Side-chain replacements in a minibinder for a MobA-like protein

The target is a MobA-like NTP transferase domain-containing protein from Gammaproteobacteria.

Target sequence: MNNTGVIILAAGRGERFGSDKREALIGDTPMLLHTVQQYAPLATPILVVASPTLSAGLRQQVQQWAEVIVLPERAHPDQAAGMGDSLALGVQQAHSNGWDAALIALGDMPWVRHGTLNQINRALQTNRAVVPVFNGRWGHPVGFQRDHFAAFESLQGERGGRAILTGIAPREIPVTDPGVILDVDTPDQLNLHH

Starting minibinder: MEENLTPEEYKKEIEKTLKEMKKLLEEAKKTPVPEDYVLNIEDIIKRYENLLGDPKRLKVHLVAAKQNLEDFKKEYEEYKKKQ

The predicted pose of the binder on its target:
């Protein structure tokens, strides 16, 4: 049984972006929704991990395509959730949902092509962990099978999963798709590869 | 997602889209395309055939299936131009 799902990390608003980048439009579509729609053709469950700051309107649009879980509110609402907190929550939910493997995607990386996603997902069926590589750089989405979930579930704060992923020596999957390394940090990047 | 088809109508449209993917797959097998391209189409067809047995979110699945087909067609034309 190949029960793989996608976790899309979307708790951050993009401090350098000047506004909530999850709301910024690619064409007529908010960036976060565009990213979710980019993963939908995998025909797998999609889980979006959001912060309480995600607007109700955008949440409602995303929920048509994916399950949305929200990080707990902080005692100090202006504190940003750490990347480790978001990843841990997503993997805990994936584990609870009975997934055999998870792909970890970033909400601000909308340009990964469908063929690349299929290639990565297929490699994950026969490798315990995978990472796409473009021009010598590790990209996203990364993937790992259930036997690695516990390590990621223990993450806290701003400590991301990079050290864990490096330590498990994932299978590197060469790709020709620059989208695996392209995020959106500034408004002028919204038209990249559109 | 503008139309409100019945579940059976959505299933028929997904099946039509899969039939087009299968036709493209057979053409691609006769063309020097990357092996991953063929494998990706095969994987996608299999996943959507499984989804027809689970009617959850059929409208969203039709939209996504049409996106897959369009992307596969575009990639195929690009590979043919590199001949």
């Amino acid at each position: 049984m190949n029960n793989t799902g996608v976790i899309i990390l979307a708790a951050g608003r993009g401090e350098r972006f000047g506004s909530d980048k999850r709301e910024a439009l690619i064409g007529d579509t908010p960036m976060l929704l565009h990213t979710v729609q980019q993963y939908a053709p995998l025909a797998t469950p999609i889980l979006v991990v959001a912060s309480p700051t995600l607007s109700a309107g955008l949440r409602q649009q995303v929920q048509q395509w994916a399950e949305v879980i929200v990080l707990p509110e902080r005692a100090h609402p202006d504190q940003a959730a750490g990347m480790g907190d978001s990843l841990a929550l997503g993997v805990q939910q994936a584990h609870s949902n009975g997934w055999d493997a998870a792909l970890i995607a970033l909400g601000d990386m909308p340009w990964v092509r469908h063929g690349t996603l299929n290639q990565i997902n297929r490699a994950l069926q026969t490798n315990r962990a995978v990472v796409p590589v473009f021009n010598g750089r590790w990209g996203h989405p990364v993937g790992f099978q259930r036997d690695h979930f516990a390590a990621f579930e223990s993450l806290q704060g701003e400590r991301g999963g990079r050290a864990i992923l490096t330590g498990i020596a994932p299978r590197e999957i060469p790709v020709t798709d620059p989208g695996v390394i392209l995020d959106v940090d500034t408004p002028d990047q919204l038209n990249l590869h559109h | 997602m503008e139309e409100n088809l019945t579940p059976e109508e959505y299933k028929k449209e997904i099946e039509k889209t899969l039939k087009e993917m299968k036709k493209l797959l057979e053409e691609a097998k006769k063309t020097p395309v990357p092996e991953d391209y063929v494998l990706n189409i095969e994987d996608i067809i299999k996943r959507y055939e499984n989804l027809l047995g689970d009617p959850k979110r059929l409208k969203v699945h039709l939209v996504a299936a049409k996106q897959n087909l369009e992307d596969f067609k575009k990639e195929y034309e690009e590979y043919k131009k590199k001949q």

All structures and binding outcomes here are predictions from modeled complexes, not measurements.

Q: Is the Y48F/A64R mutant predicted to be beneficial, detrimental or neutral for binding?

A: Detrimental. In the starting design, our first baseline, Tyr48 on the binder's second helix rests against target Ala43, and Ala64 on its third helix fits against target Ala40 and Pro41. Phenylalanine only removes a hydroxyl, while arginine puts a long, charged chain where a methyl group sat. Crowding is plausible, but the mutant cannot be placed reliably, so neither replacement can be singled out.

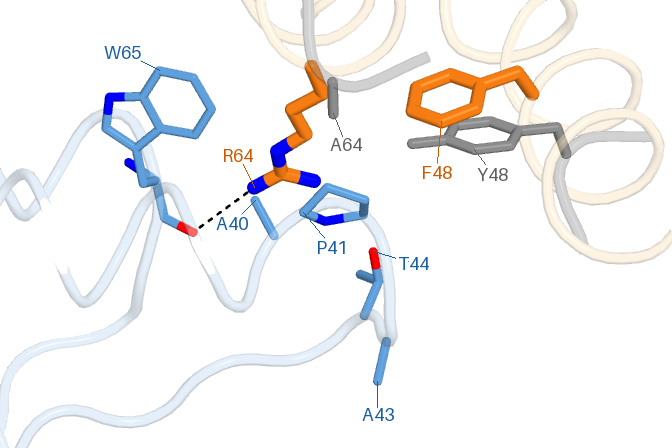
A64R and Y48F near target Ala40, Pro41, Ala43 and Trp65, with old side chains gray, new ones orange and target residues blue. Dashes in these pictures mark polar contacts in a single prediction; some don't hold up in repeat predictions, and the text doesn't count them.

Q: With D43Q/R47Y, would the binder be expected to hold the target more firmly?

A: No, less firmly. On the second helix, binder Asp43 forms a salt bridge with target Arg122, while binder Arg47 hydrogen-bonds to the target's Leu42 backbone and leans on Ala43. Glutamine lacks the charge for that bridge, and a rigid tyrosine may not reach the backbone as arginine does. How the mutant would dock is uncertain.

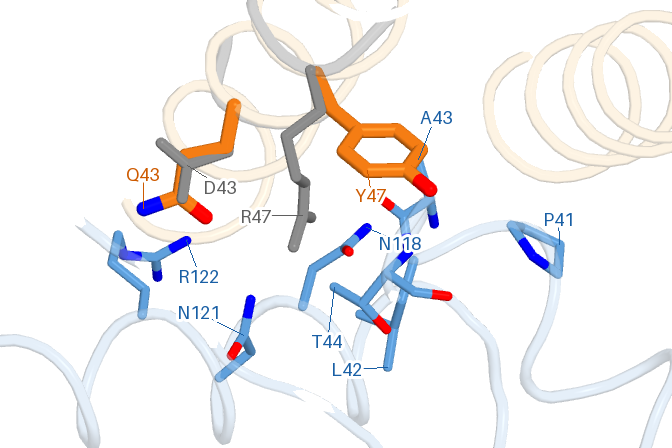
R47Y and D43Q, laid onto the baseline's pose, near target Leu42, Ala43 and Arg122.

Q: Is D43N/D71F predicted to be a stronger binder?

A: No, a weaker one. Asparagine keeps the shape of binder Asp43 but drops the charge that pairs with target Arg122. On the third helix, binder Asp71 lies against target His114 and hydrogen-bonds to it, which a phenylalanine side chain cannot do. Either loss could matter, and no dependable complex emerges to tell them apart.

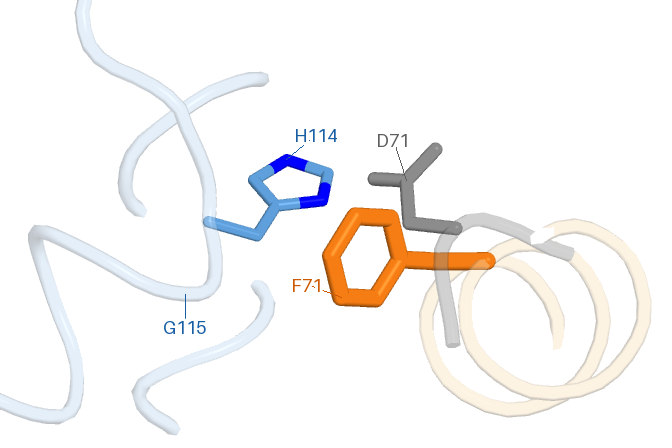
D71F beside target His114 and Gly115.

Q: Going by the predictions, would I regret ordering V60L/Q67L?

A: Probably; modeled binding gets worse. Both positions are on the binder's third helix, where Val60 sits against target Trp65 and Gln67 only grazes target Gln37, Pro41 and His114. Leucine is bulkier than valine and lacks glutamine's polar tip. The extra hydrophobic surface may simply fit badly, though the mutant's position is too uncertain to show this.

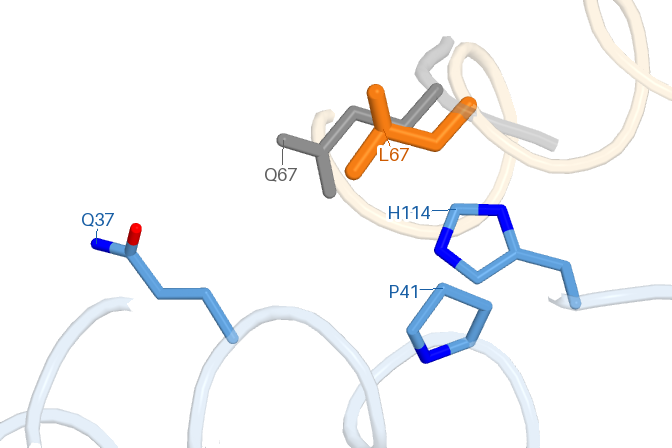
Q67L near target Gln37, Pro41 and His114.

Q: Which label fits the predicted effect of M1L/D71P: beneficial, detrimental or neutral?

A: Detrimental. Met1, at the binder's N-terminus, touches target Trp65, and leucine keeps that position hydrophobic. Proline is more drastic: it cannot reproduce binder Asp71's hydrogen bond to target His114, and it tends to disrupt helices. That makes it the likelier culprit, but only by inference, since the model finds no convincing arrangement.

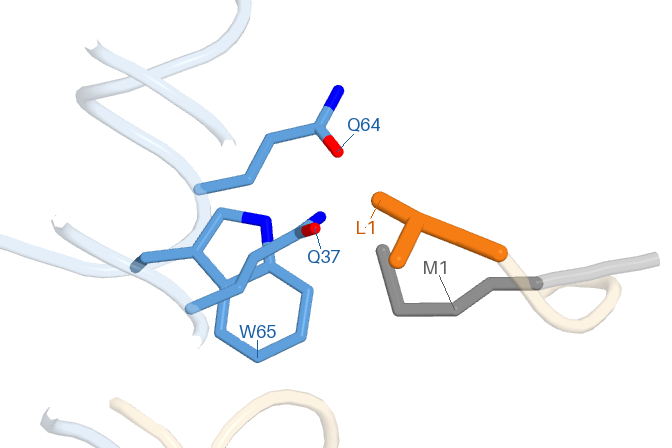
M1L near target Gln37, Gln64 and Trp65.

Q: Would L39I/R47Y give the binder a firmer predicted grip?

A: No, a looser one. Leu39, on the binder's second helix, lies along target Arg122. Isoleucine is equally large but branches closer to the backbone, which may spoil that fit. Tyrosine again displaces the arginine that bonds to the target's Leu42 backbone. Both R47Y mutants lack a trustworthy docked structure, which is suggestive, although each carries another replacement.

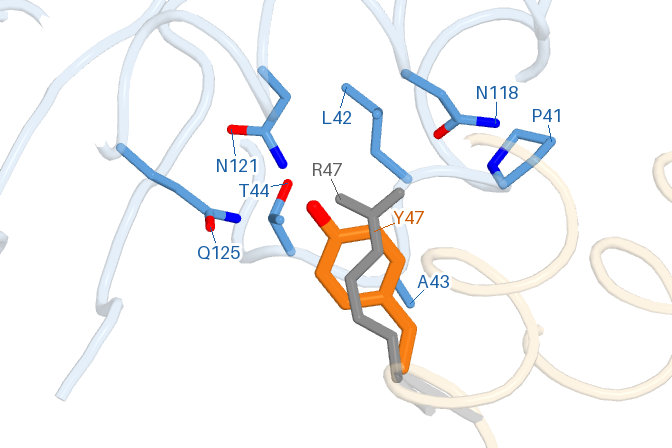
R47Y, laid onto the baseline's pose, near target Leu42, Ala43 and Thr44.

Q: Does R57Q/A64V come out as a stronger binder in the model?

A: No, it comes out weaker. Arg57, in the loop before the binder's third helix, hydrogen-bonds to the backbone of target Trp65. Glutamine can donate hydrogen bonds too, but has less reach. Valine enlarges binder Ala64 where it meets target Ala40 and Pro41. As with A64R, there may be too little room, though the binding geometry is unresolved.

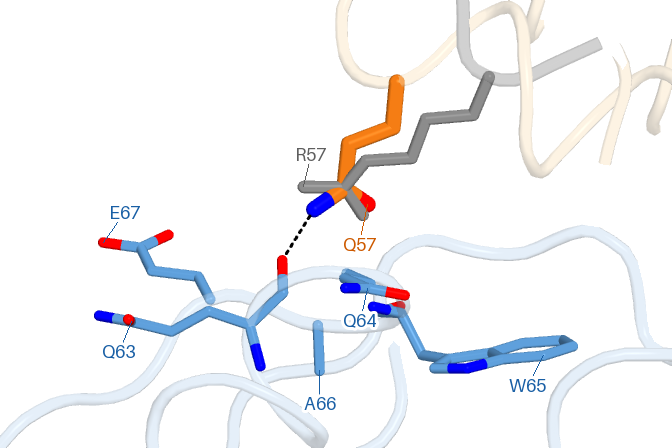
R57Q beside the target stretch from Gln63 to Glu67.

Q: Is L39D/I44T an order I'd regret, in terms of predicted binding?

A: Probably; it gets worse. On the binder's second helix, Leu39 contacts target Arg122 and Ile44 contacts target Asn118. Aspartate could in principle pair with the arginine, but the mutant settles into no reliable position. Both replacements are smaller and more polar, so lost packing is a reasonable guess.

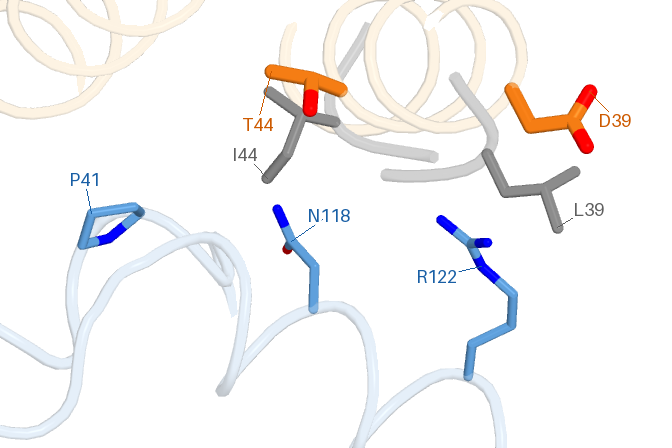
L39D and I44T near target Pro41, Asn118 and Arg122.

Q: Should D36S/Y48R be labeled beneficial, detrimental or neutral for predicted binding?

A: Beneficial, by a wide margin. Binder Arg48 keeps the contact with target Ala43 that tyrosine made and adds a hydrogen bond to the target's Ala40 backbone. Arginine suits such a spot, with a hydrocarbon stem for packing and a tip that donates to backbone carbonyls. Also on the second helix, Asp36 only brushes target Gln119 and Arg122, and Ser36 brushes just Arg122.

Elsewhere, binder Ile44 now meets target Leu42, binder Lys46 touches target Met1, and binder Arg57 bonds to the target's Gln63 backbone. Binder Ala64 and Asp71 lose their packing against target Pro41 and His114, respectively. Arg48 looks like the main contributor, though it is not tested alone. This mutant becomes the baseline.

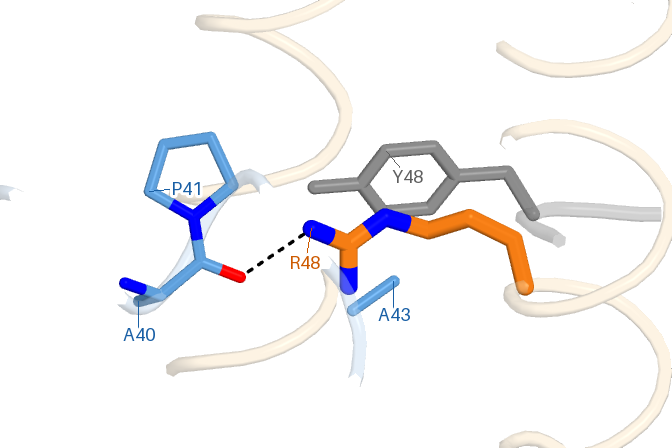
Y48R beside target Ala40, Pro41 and Ala43.

Q: If the new baseline carried L51K/H61Y, would it be expected to hold on more firmly?

A: No, far less firmly. Leu51 on the binder's second helix covers target Ala43, and lysine brings a charge to that nonpolar contact. His61, on the third helix, has no lasting contact with the target. Suspicion therefore falls on Lys51, but without a credible complex, an indirect effect of Tyr61 remains possible.

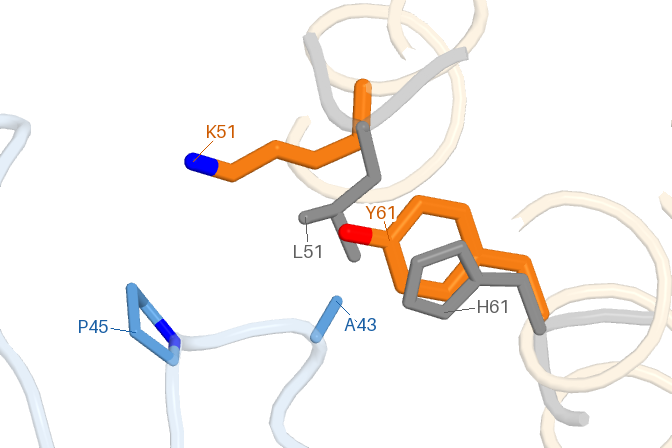
L51K and H61Y with target Ala43 and Pro45.

Q: Is the R57Q/Q67R mutant a stronger binder, as modeled?

A: No, it is much weaker. In this baseline, binder Arg57 bonds to the target backbone at Gln63 and Ala66 and lies against Trp65 and Ala66. Binder Gln67 now nestles against target Pro41 and His114. Glutamine probably cannot span what Arg57 does, and arginine may be too large at 67. The docking is too doubtful to divide the blame.

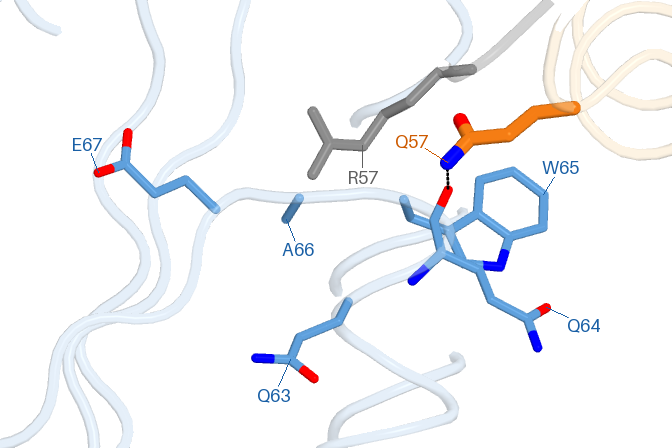
R57Q alongside target Gln63, Gln64, Trp65, Ala66 and Glu67.

Q: Would the predictions make me regret ordering I44M/L51V?

A: Probably; binding is expected to get much worse. Binder Ile44 sits against target Leu42, whereas the more flexible Met44 only skims target Pro41 and Asn118. Val51, shorter than leucine, hardly reaches target Ala43. Binder Arg48 gains a bond to the target's Pro41 backbone, but binder Asp43 loses its salt bridge, Asn40 its packing on target Asn118, and Arg57 its bond to target Gln63. Shape seems to matter here, since both replacements remain hydrophobic.

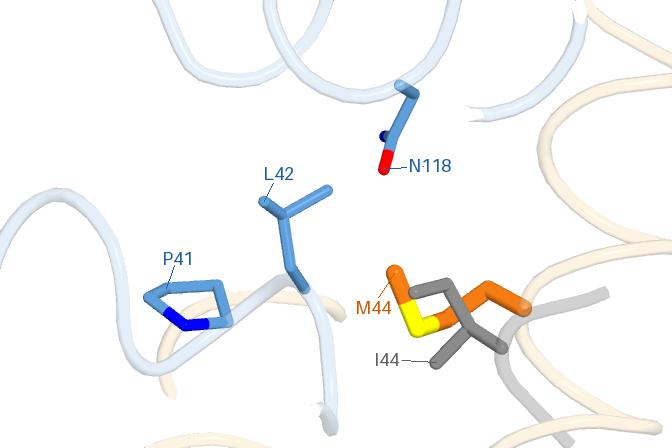
I44M near target Pro41, Leu42 and Asn118.

Q: Beneficial, detrimental or neutral: what is the prediction for R47K/R48Y?

A: Strongly detrimental. Binder Arg47 and Arg48 both flank target Ala43 and bond to the target backbone, at Leu42 and Ala40 respectively. Lysine keeps the charge but lacks arginine's broad hydrogen-bonding tip, and Tyr48 restores a residue that made no such bond in the starting design. The mutant has no well-defined placement, consistent with weakening these anchors.

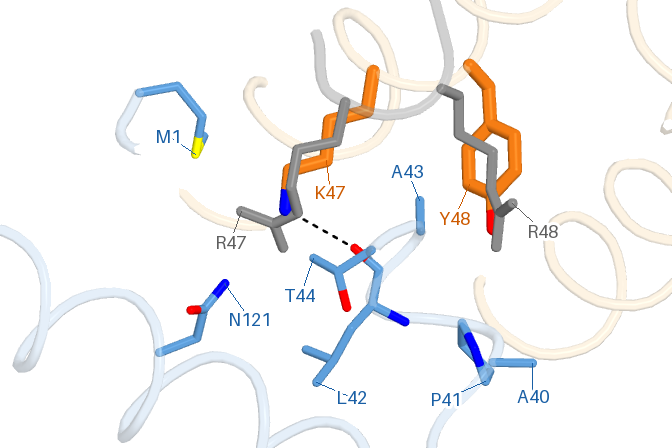
R47K and R48Y near target Ala40, Pro41, Leu42 and Ala43.

Q: With N40I/K82Q, would the modeled binder hold the target more firmly?

A: Yes, more firmly. Asn40, on the binder's second helix, lies against target Asn118 and hydrogen-bonds to target Arg122. Ile40 keeps the packing and gives up the bond, while binder Asp71 regains its packing on target His114. Position 82, near the binder's C-terminus, stays off the interface with either residue. Isoleucine may fit better or steady the helix, but the contacts do not fully explain the gain, and neither replacement is isolated. Both join the baseline.

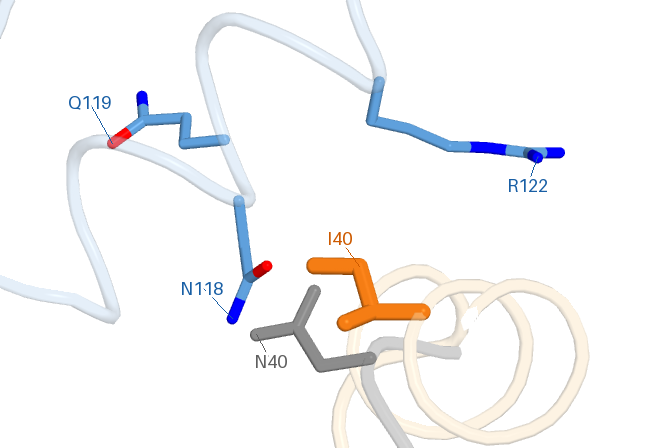
N40I beside target Asn118, Gln119 and Arg122.

Q: Is L39I/N68D expected to bind more strongly?

A: No, far more weakly. Asn68, on the binder's third helix, rests on target Pro41 and hydrogen-bonds to its backbone. Proline's backbone offers only an acceptor, so aspartate, which normally cannot donate, is a poor partner. Isoleucine again alters binder Leu39's shape beside target Arg122. These explanations are tentative, because the mutant cannot be docked with confidence.

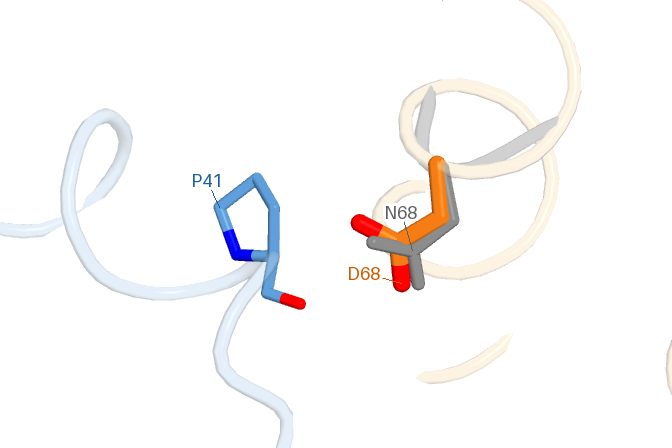
N68D, laid onto the baseline's pose, beside target Pro41.

Q: On predicted binding alone, is I40H/K46A something I'd regret ordering?

A: Probably; it gets much worse. Binder His40 keeps isoleucine's contact with target Asn118 and even adds a hydrogen bond to it. Yet binder Leu39 and Asp43 lose their interactions with target Arg122, and binder Ile44 leaves target Leu42. Position 46, on the same helix, makes no steady contact as either lysine or alanine in this comparison. The histidine ring may push the helix out of place, though Ala46 could contribute.

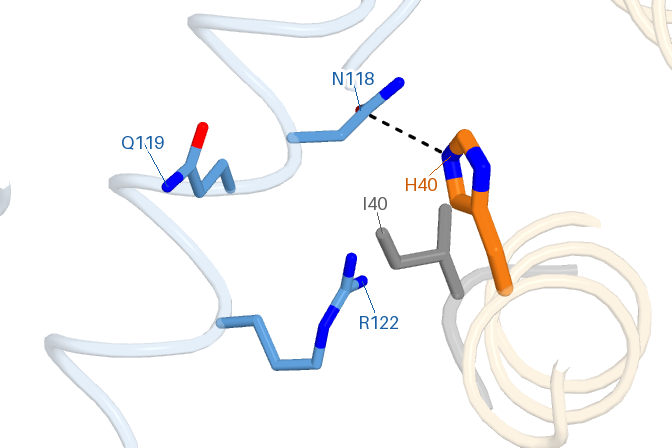
I40H near target Asn118, Gln119 and Arg122.

Q: Does the model make I40E/R57T beneficial, detrimental or neutral?

A: Heavily detrimental. Glutamate puts a charge where binder Ile40 meets target Asn118. Binder Arg57 by now bonds to the target backbone at Gln63, Gln64 and Ala66, lies against Trp65 and Ala66, and forms a salt bridge with Glu67. Short, neutral threonine is unlikely to replace all that, although no reliable complex is available to confirm it.

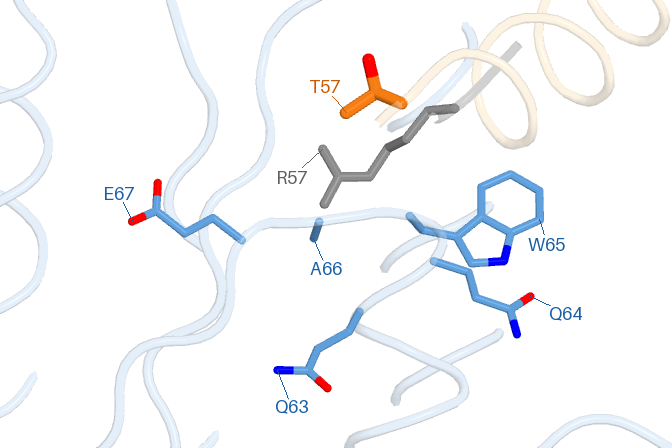
R57T beside target residues Gln63 through Glu67.

The best design overall is D36S/N40I/Y48R/K82Q, with a confidently modeled interface and far better predicted binding than the start.

Final sequence: MEENLTPEEYKKEIEKTLKEMKKLLEEAKKTPVPESYVLIIEDIIKRRENLLGDPKRLKVHLVAAKQNLEDFKKEYEEYKKQQ

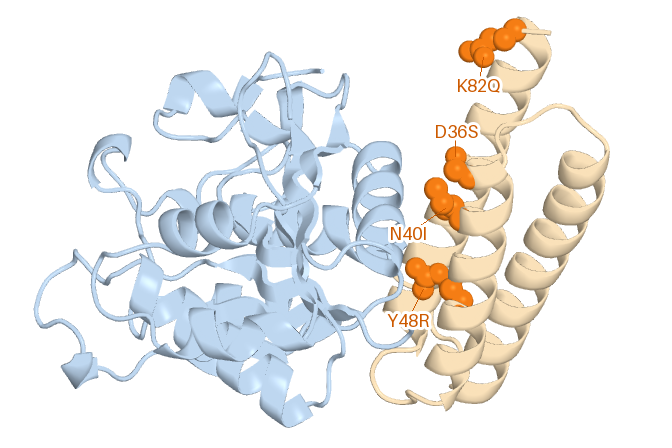
The final complex, with the target pale blue, the binder pale orange and side chains that differ from the start shown as orange spheres.

So what does this target want? The predictions favor long hydrogen-bond donors that reach its exposed backbone: binder Arg47 to target Leu42, Arg48 to target Ala40, and Arg57 to the target's Gln63 to Ala66 stretch. Binder Asn68 supplies a shorter donor for target Pro41. Complementary charges help too, with binder Asp43 facing target Arg122 and binder Lys56 and Arg57 facing target Glu67. Target His114 is met by binder Asp71 and Gln67.

Between these, the models favor closely fitted nonpolar side chains: binder Leu39 on target Arg122, Ile40 on Asn118, Ile44 on Leu42, Leu51 on Ala43, Val60 and Val63 on Trp65, and a small Ala64 on Ala40.

Because the replacements come in pairs, the warnings for single positions are inferences. The predictions argue against replacing the anchoring arginines, neutralizing Asp43, removing the hydrogen-bonding groups at 68 and 71, enlarging Ala64, or reshaping or charging the nonpolar contacts. A new hydrogen bond is no bargain if the packing around it comes apart.